# Nanobody mutations against a Burkholderiaceae phosphopantetheine-binding protein

A methionine on a helix marks the binding site on this Burkholderiaceae phosphopantetheine-binding protein, with hydrophobic residues and glutamates nearby. All structures and binding outcomes described here are computed rather than measured.

Target sequence: MKAAIRTILSEVARLDVPVESLDDQADLYAAGLSSLATVHVMLAMENTLGIEIPDRLLTRQLFRSISSLAAAAEQIKQEQEAA

Starting nanobody: EVQLVESGGGVVQPGGSLRLSCAASGFNFDFDFMYWYRQAAGIERELIASISIGGDTGYVDSVKGRFTISRDNSENTMYLQMNSLRAEDTGLYYCTAIYIDYIGGDFRILRYWGQGTLVTVSS

Computed backbone of the complex, before any changes:
């Protein structure tokens, strides 16, 4: 999951630093993630991972780190496949 | 209450054209993003085209050069011009809009969905 998230971020997030230079817990906003770029990340995650992120998770905190994105995506994918 | 209403769907021959519209009501601000999904029977929705408030556009490879997305921010309306239609373009086309709502040093992404308009490409 984290590798997929890193690929998505490298393609759409337009960070100030290379994604490969960030650890999993690094604050993405400190790395240059704008609020507008979070929408690009959300859409790329949904399209690439085949998930729909529920509205309750679409807040600033979701996009804080690679770990937060990966954890949310893993949980959503398991919940949607079980439904 | 925000509502998205699609129109312009219909039946068309291969090689033909359609223009879809998505009109938003109940919202006094410009959306940060608007985009189209397409869903064929038995398949998950596919994001096919997007446009930002600044006019930056994005397309999936399967529609590049054939489809053109545009928006009129003064009318809160988005358009999809579909040319050179193919049988695989058949499906239900959904309009979607996103507004970023800033709340006390935080933000929330608000996403609104239309009900869809049917496009059928058949000879």
């Amino acid at each position: 999951m984290k590798a997929a998230i890193r690929t998505i971020l490298s393609e759409v997030a337009r960070l100030d630093v290379p994604v490969e230079s960030l650890d999993d817990q690094a604050d993405l906003y400190a790395a240059g993630l704008s609020s507008l770029a979070t929408v690009h990340v959300m859409l790329a995650m949904e399209n690439t991972l085949g998930i729909e992120i529920p509205d309750r998770l679409l807040t600033r905190q979701l996009f804080r780190s690679i770990s937060s994105l990966a954890a949310a995506a893993e949980q959503i994918k398991q919940e949607q496949e079980a439904a | 209450e925000v509502q998205l209403v699609e129109s312009g769907g219909g039946v068309v021959q291969p090689g033909g054209s359609l223009r879809l519209s998505c009109a938003a009501s109940g919202f006094n601000f410009d959306f940060d993003f608007m985009y189209w999904y397409r869903q064929a029977a038995g398949i998950e929705r596919e994001l096919i085209a997007s446009i930002s408030i600044g006019g930056d556009t994005g397309y999936v490879d399967s529609v590049k050069g054939r489809f053109t997305i545009s928006r009129d921010n003064s009318e809160n309306t988005m358009y999809l011009q579909m040319n050179s239609l193919r049988a695989e373009d058949t499906g239900l086309y959904y309009c979607t809009a996103i507004y970023i709502d800033y709340i006390g040093g935080d933000f929330r992404i608000l996403r609104y969905w239309g009900q869809g308009t049917l496009v059928t490409v058949s000879s």

The nanobody covers target Met42 and its surroundings mainly with its CDR3 loop, assisted by CDR1 and framework residues. Each trial mutates the reference, the best design so far, which is initially the starting nanobody.

Trial 1. Carrying F33L, the binder is predicted to bind about as well as the reference. In CDR1, Phe33 lies against target Leu36, Val39 and His40. The smaller leucine gives up Leu36 but keeps the others, suggesting that the aromatic ring is dispensable.

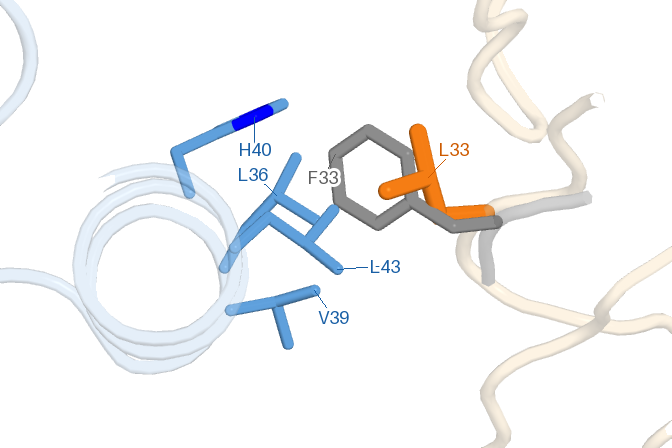
F33L is shown with the old side chain in gray, the new one in orange, and target Leu36, Val39, His40 and Leu43 in blue. These views use one predicted model apiece and draw its polar contacts as dashes; only those that persist from model to model count as bonds in the text.

Trial 2. The binder receives I98W+D106E+I109R, and predicted binding declines sharply. In the reference CDR3, Ile98 touches target Val39, Asp106 touches target Arg60, and Ile109 nestles among target Thr38, Met42, Leu58 and Phe63. The variant cannot be placed reliably on the target. Burying a charge at 109 or adding bulk at 98 could be responsible, but the mutations are not separated.

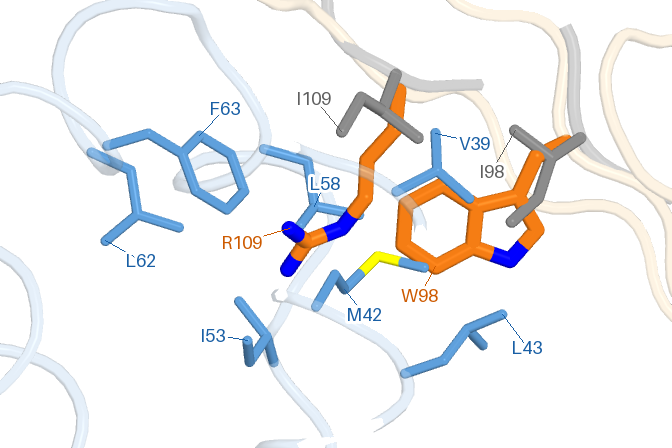
I109R and I98W, with the variant laid onto the reference pose, appear beside target Val39, Met42, Leu58 and Phe63.

Trial 3. F33L+S52D+Y102H is expected to improve binding. Leu33 rests on target Val39 and Leu43, and Asp52 in CDR2 hydrogen-bonds to target His40, where serine had no stable partner. His102 in CDR3 only grazes target Ser35, losing the tyrosine's hydrogen bond. Since F33L alone is neutral, the gain presumably involves the other mutations or the combination. This variant becomes the reference.

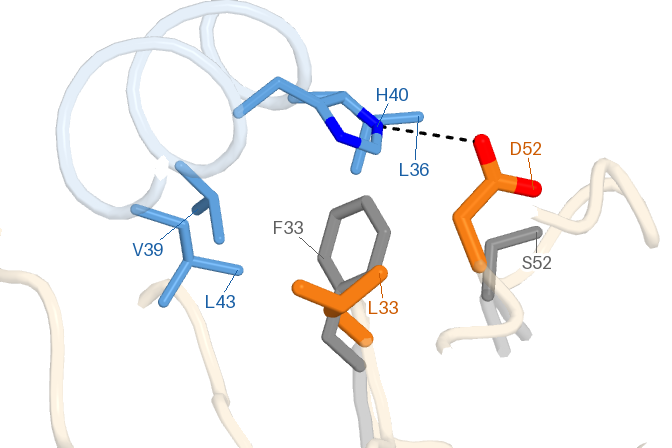
F33L and S52D are shown with target Leu36, Val39, His40 and Leu43.

Trial 4. L33R+D52N weakens modelled binding to the target. Arg33 leaves target Val39 and Leu43 and hydrogen-bonds to target His40, while Asn52 holds no lasting contact. Trading hydrophobic packing for a charged side chain may be the cost, although either mutation could contribute.

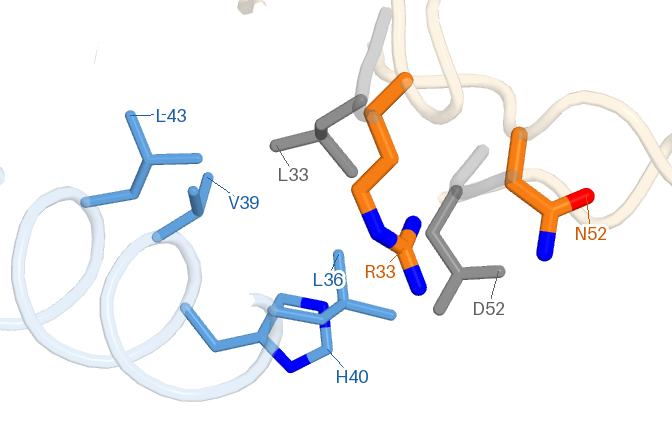
L33R and D52N are shown with target Leu36, Val39, His40 and Leu43.

Trial 5. I53R+I100L+R111E rates as a large loss for predicted binding. Binder position 53 in CDR2 has no stable contact before or after, and Leu100 keeps the isoleucine's contacts with target Ser35 and Val39. Arg111 in CDR3, however, lies along target Met42, forms a salt bridge with target Glu46 and hydrogen-bonds to the backbone of target Ile53. Glutamate replaces all this with a negative charge beside Glu46, the likeliest cause of the decline.

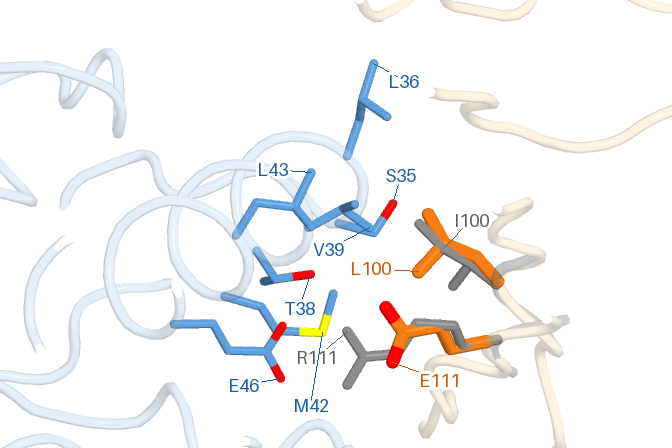
R111E and I100L are shown with target residues including Ser35, Val39, Met42 and Glu46.

Trial 6. With D52T, the binder is essentially unchanged in predicted binding. Threonine loses the hydrogen bond to target His40 and only brushes target Leu36, while binder Leu33 slips off target Leu43. That hydrogen bond therefore appears nonessential. The reference keeps Asp52.

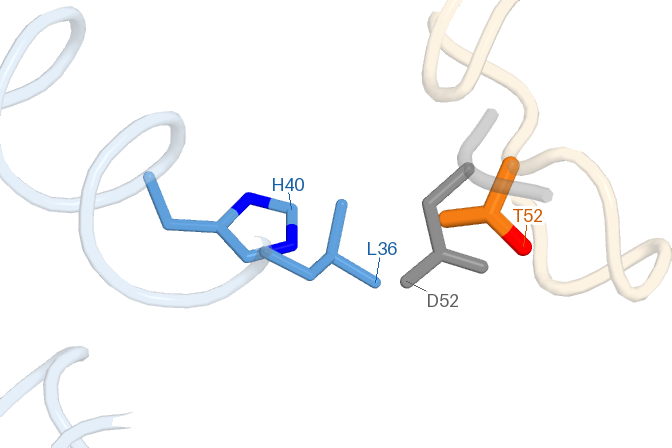
D52T is shown with target Leu36 and His40.

Trial 7. The binder receives I98V, and the computed outcome is improved binding. Valine, one carbon smaller, still sits on target Val39. Elsewhere, binder Leu47, Asp52 and Ile53 gain packing against target Asn47, His40 and Leu36, respectively. The smaller side chain may let the framework and CDR2 settle closer to the target. Val98 is carried forward.

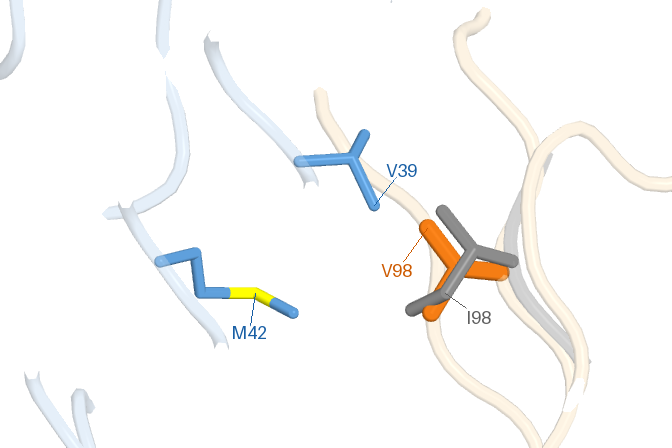
I98V is shown with target Val39 and Met42.

Trial 8. D101E is expected to leave binding about as it is. Neither acidic side chain engages the target steadily from this CDR3 position, so the extra length probably has nothing to act on. The mutation is not kept.

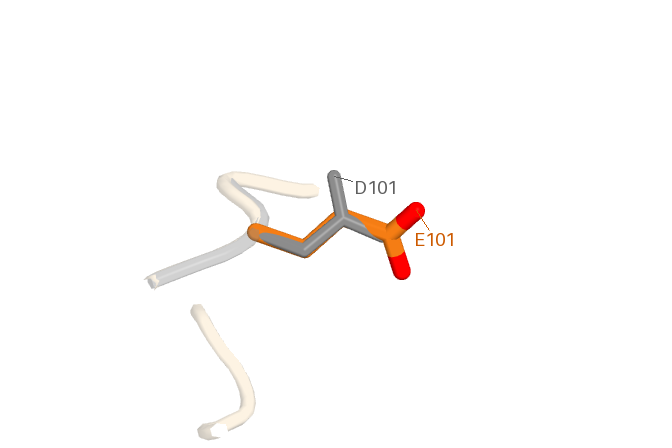
D101E is shown, with no target residue near enough to draw.

Trial 9. N28T+G58T strengthens predicted binding to the target. Binder positions 28 in CDR1 and 58 in CDR2 make no stable target contact before or after, so the contacts do not explain the gain. Both threonines enter the reference.

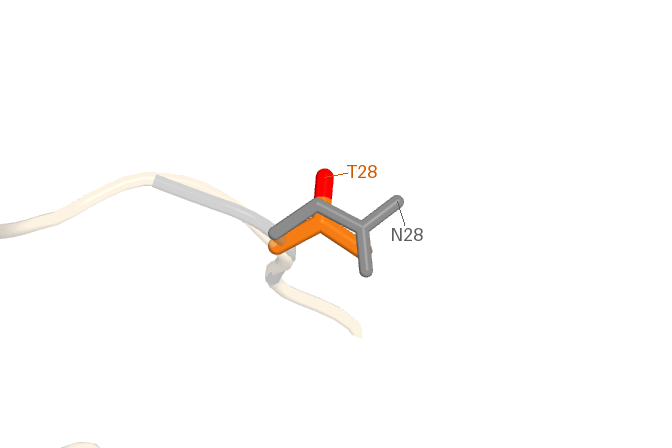
N28T is shown, with no target residue within drawing range.

Trial 10. Y35K+I100N+F107L counts as a large loss for modelled binding. In the reference, Tyr35 in CDR1 covers target Leu43, Ile100 covers target Ser35 and Val39, and Phe107 in CDR3 fits among target Tyr29, Ser35, Thr38 and Arg60. The variant has no dependable binding orientation. Disturbing several nonpolar contacts at once is a plausible cause, with no single mutation isolated.

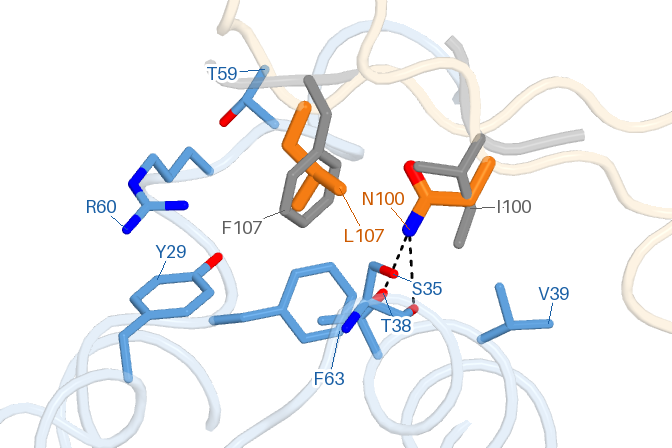
F107L and I100N are shown with target residues including Tyr29, Ser35, Thr38, Val39 and Arg60.

Trial 11. Carrying V98I, the binder is predicted to bind more weakly than the reference. The restored isoleucine reaches target Met42 as well as Val39, but binder Leu47 loses target Leu43 and Asn47, and binder Trp113 loses target Glu52. Consistent with trial 7, extra bulk here seems to hold the framework away from the target.

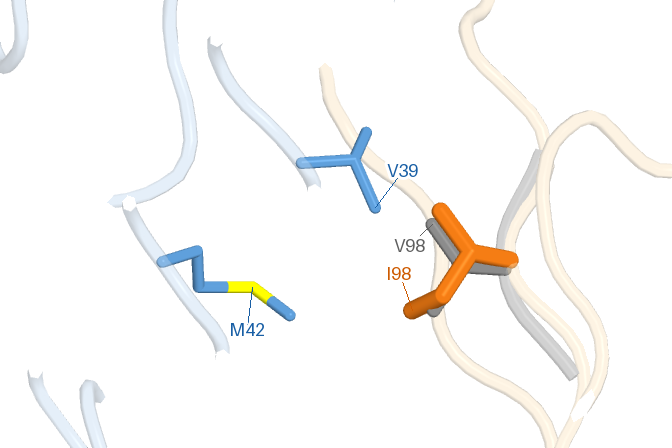
V98I is shown with target Val39 and Met42.

Trial 12. The binder receives F107W, and predicted binding declines. Tryptophan keeps the phenylalanine's packing partners and its backbone hydrogen bond with target Arg60. Binder Ile109 gains target Thr38, while binder Arg111 loses target Met42. The larger ring may shift the loop, although the local contacts alone do not explain the result.

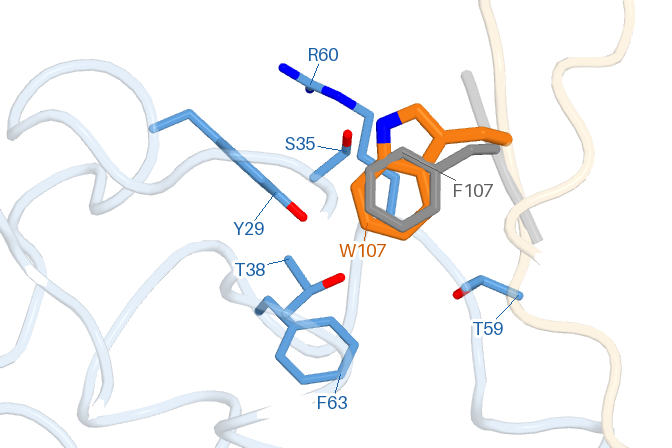
F107W is shown with target Tyr29, Ser35, Thr38, Thr59, Arg60 and Phe63.

Trial 13. F107D is expected to weaken binding greatly. Aspartate retains the backbone bond with target Arg60 and adds a hydrogen bond to target Ser35, but all of the ring's packing disappears. A new polar contact apparently cannot replace the aromatic surface.

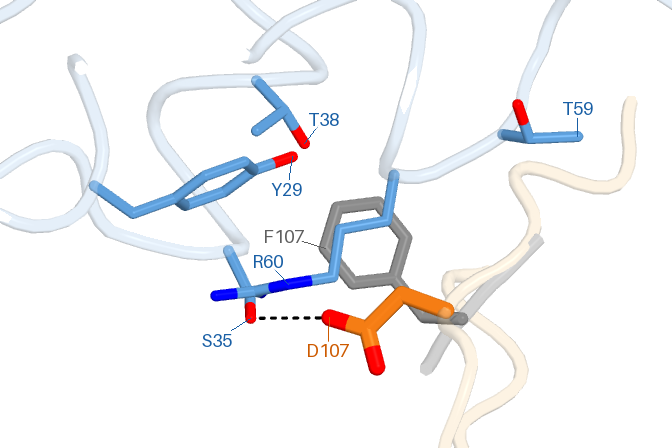
F107D is shown with target Tyr29, Ser35, Thr38, Thr59 and Arg60.

Trial 14. G105D leaves computed binding roughly unchanged. This CDR3 position only skims target Arg60, whether as glycine or aspartate, and no salt bridge forms despite the opposite charges. The reference keeps Gly105.

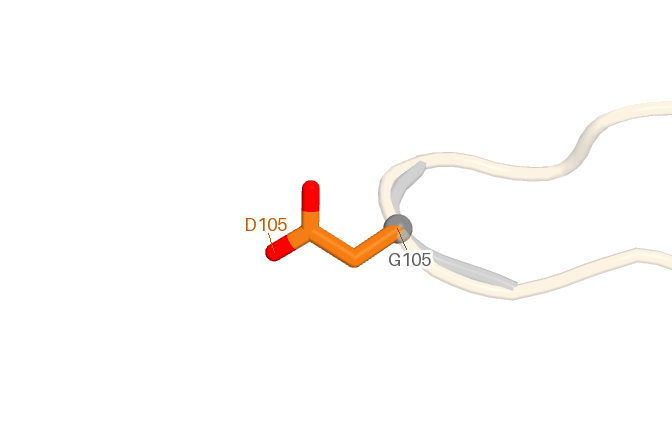
G105D is shown, with no target residue close enough to include.

Trial 15. I100H+F107Y amounts to a large loss for predicted binding. His100 keeps target Ser35 but loses Val39. Tyr107 keeps its contacts with target Arg60 but loses Tyr29, Ser35 and Thr38, and binder Arg111 comes off target Met42. Both mutations put polar groups where nonpolar side chains fitted, which may explain the loss, though their shares are unknown.

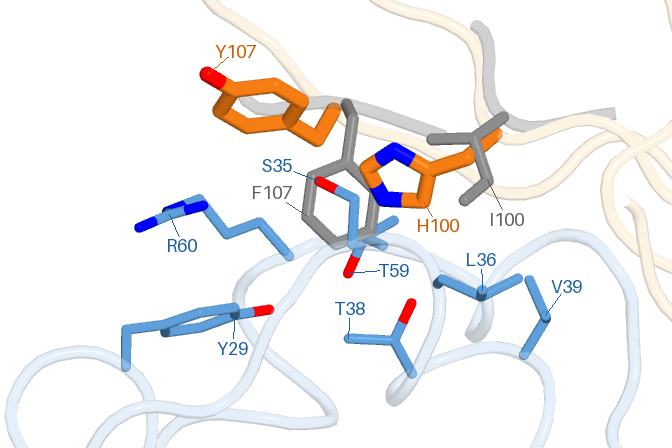
F107Y and I100H are shown with target residues including Tyr29, Ser35, Thr38, Val39 and Arg60.

Trial 16. With S50Q+H102L+I109F, the binder is severely impaired in predicted binding. Gln50 in CDR2 gains a hydrogen bond to target His40 and firmer contact with Leu43, while Leu102 loses a marginal contact with target Ser35. Phe109 touches more of the target than isoleucine does, yet the backbone hydrogen bonds from binder 109 to target Leu58 and from binder 107 to target Arg60 both vanish. The ring may pry CDR3 off this target loop, although it is not tested alone.

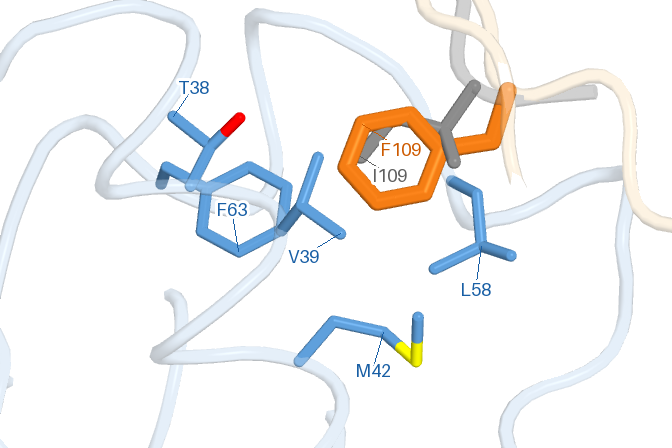
I109F is shown with target Thr38, Val39, Met42, Leu58 and Phe63.

The best design is the variant from trial 9, which carries N28T+F33L+S52D+G58T+I98V+Y102H. Its interface is modelled with confidence, and it is predicted to bind far better than the starting nanobody.

Final sequence: EVQLVESGGGVVQPGGSLRLSCAASGFTFDFDLMYWYRQAAGIERELIASIDIGGDTTYVDSVKGRFTISRDNSENTMYLQMNSLRAEDTGLYYCTAVYIDHIGGDFRILRYWGQGTLVTVSS

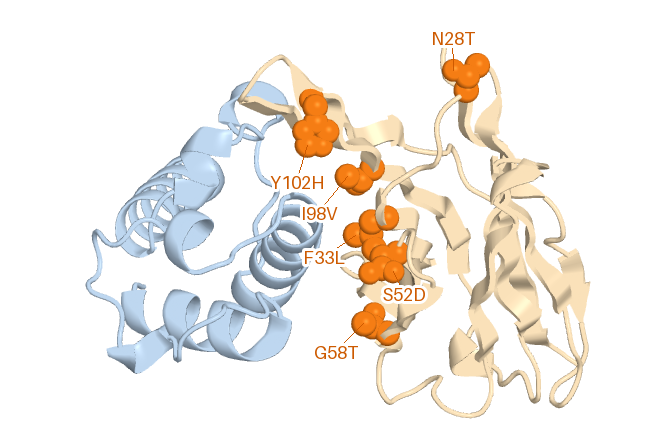
The final complex is shown with the target in pale blue, the binder in pale orange, and the side chains that differ from the start as orange spheres.

The predictions favor a binder whose CDR3 pairs backbone to backbone with target Leu58 and Arg60 while laying closely fitted nonpolar side chains on the neighboring helix. Binder position 107 prefers phenylalanine to tryptophan or aspartate, and 98 prefers valine to isoleucine. Isoleucines at 100 and 109, tyrosine at 35 and an arginine at 111 facing target Glu46 also appear worth keeping, although that evidence comes from combined mutations. Around this core, leucine or phenylalanine at 33 covers target Val39, and framework Arg45, which is never varied, pairs with target Glu52. Binder positions 52, 101 and 105 tolerate the single mutations tried. The predictions argue against extra bulk in the core, polar or charged groups on the hydrophobic patch, and negative charge beside target Glu46.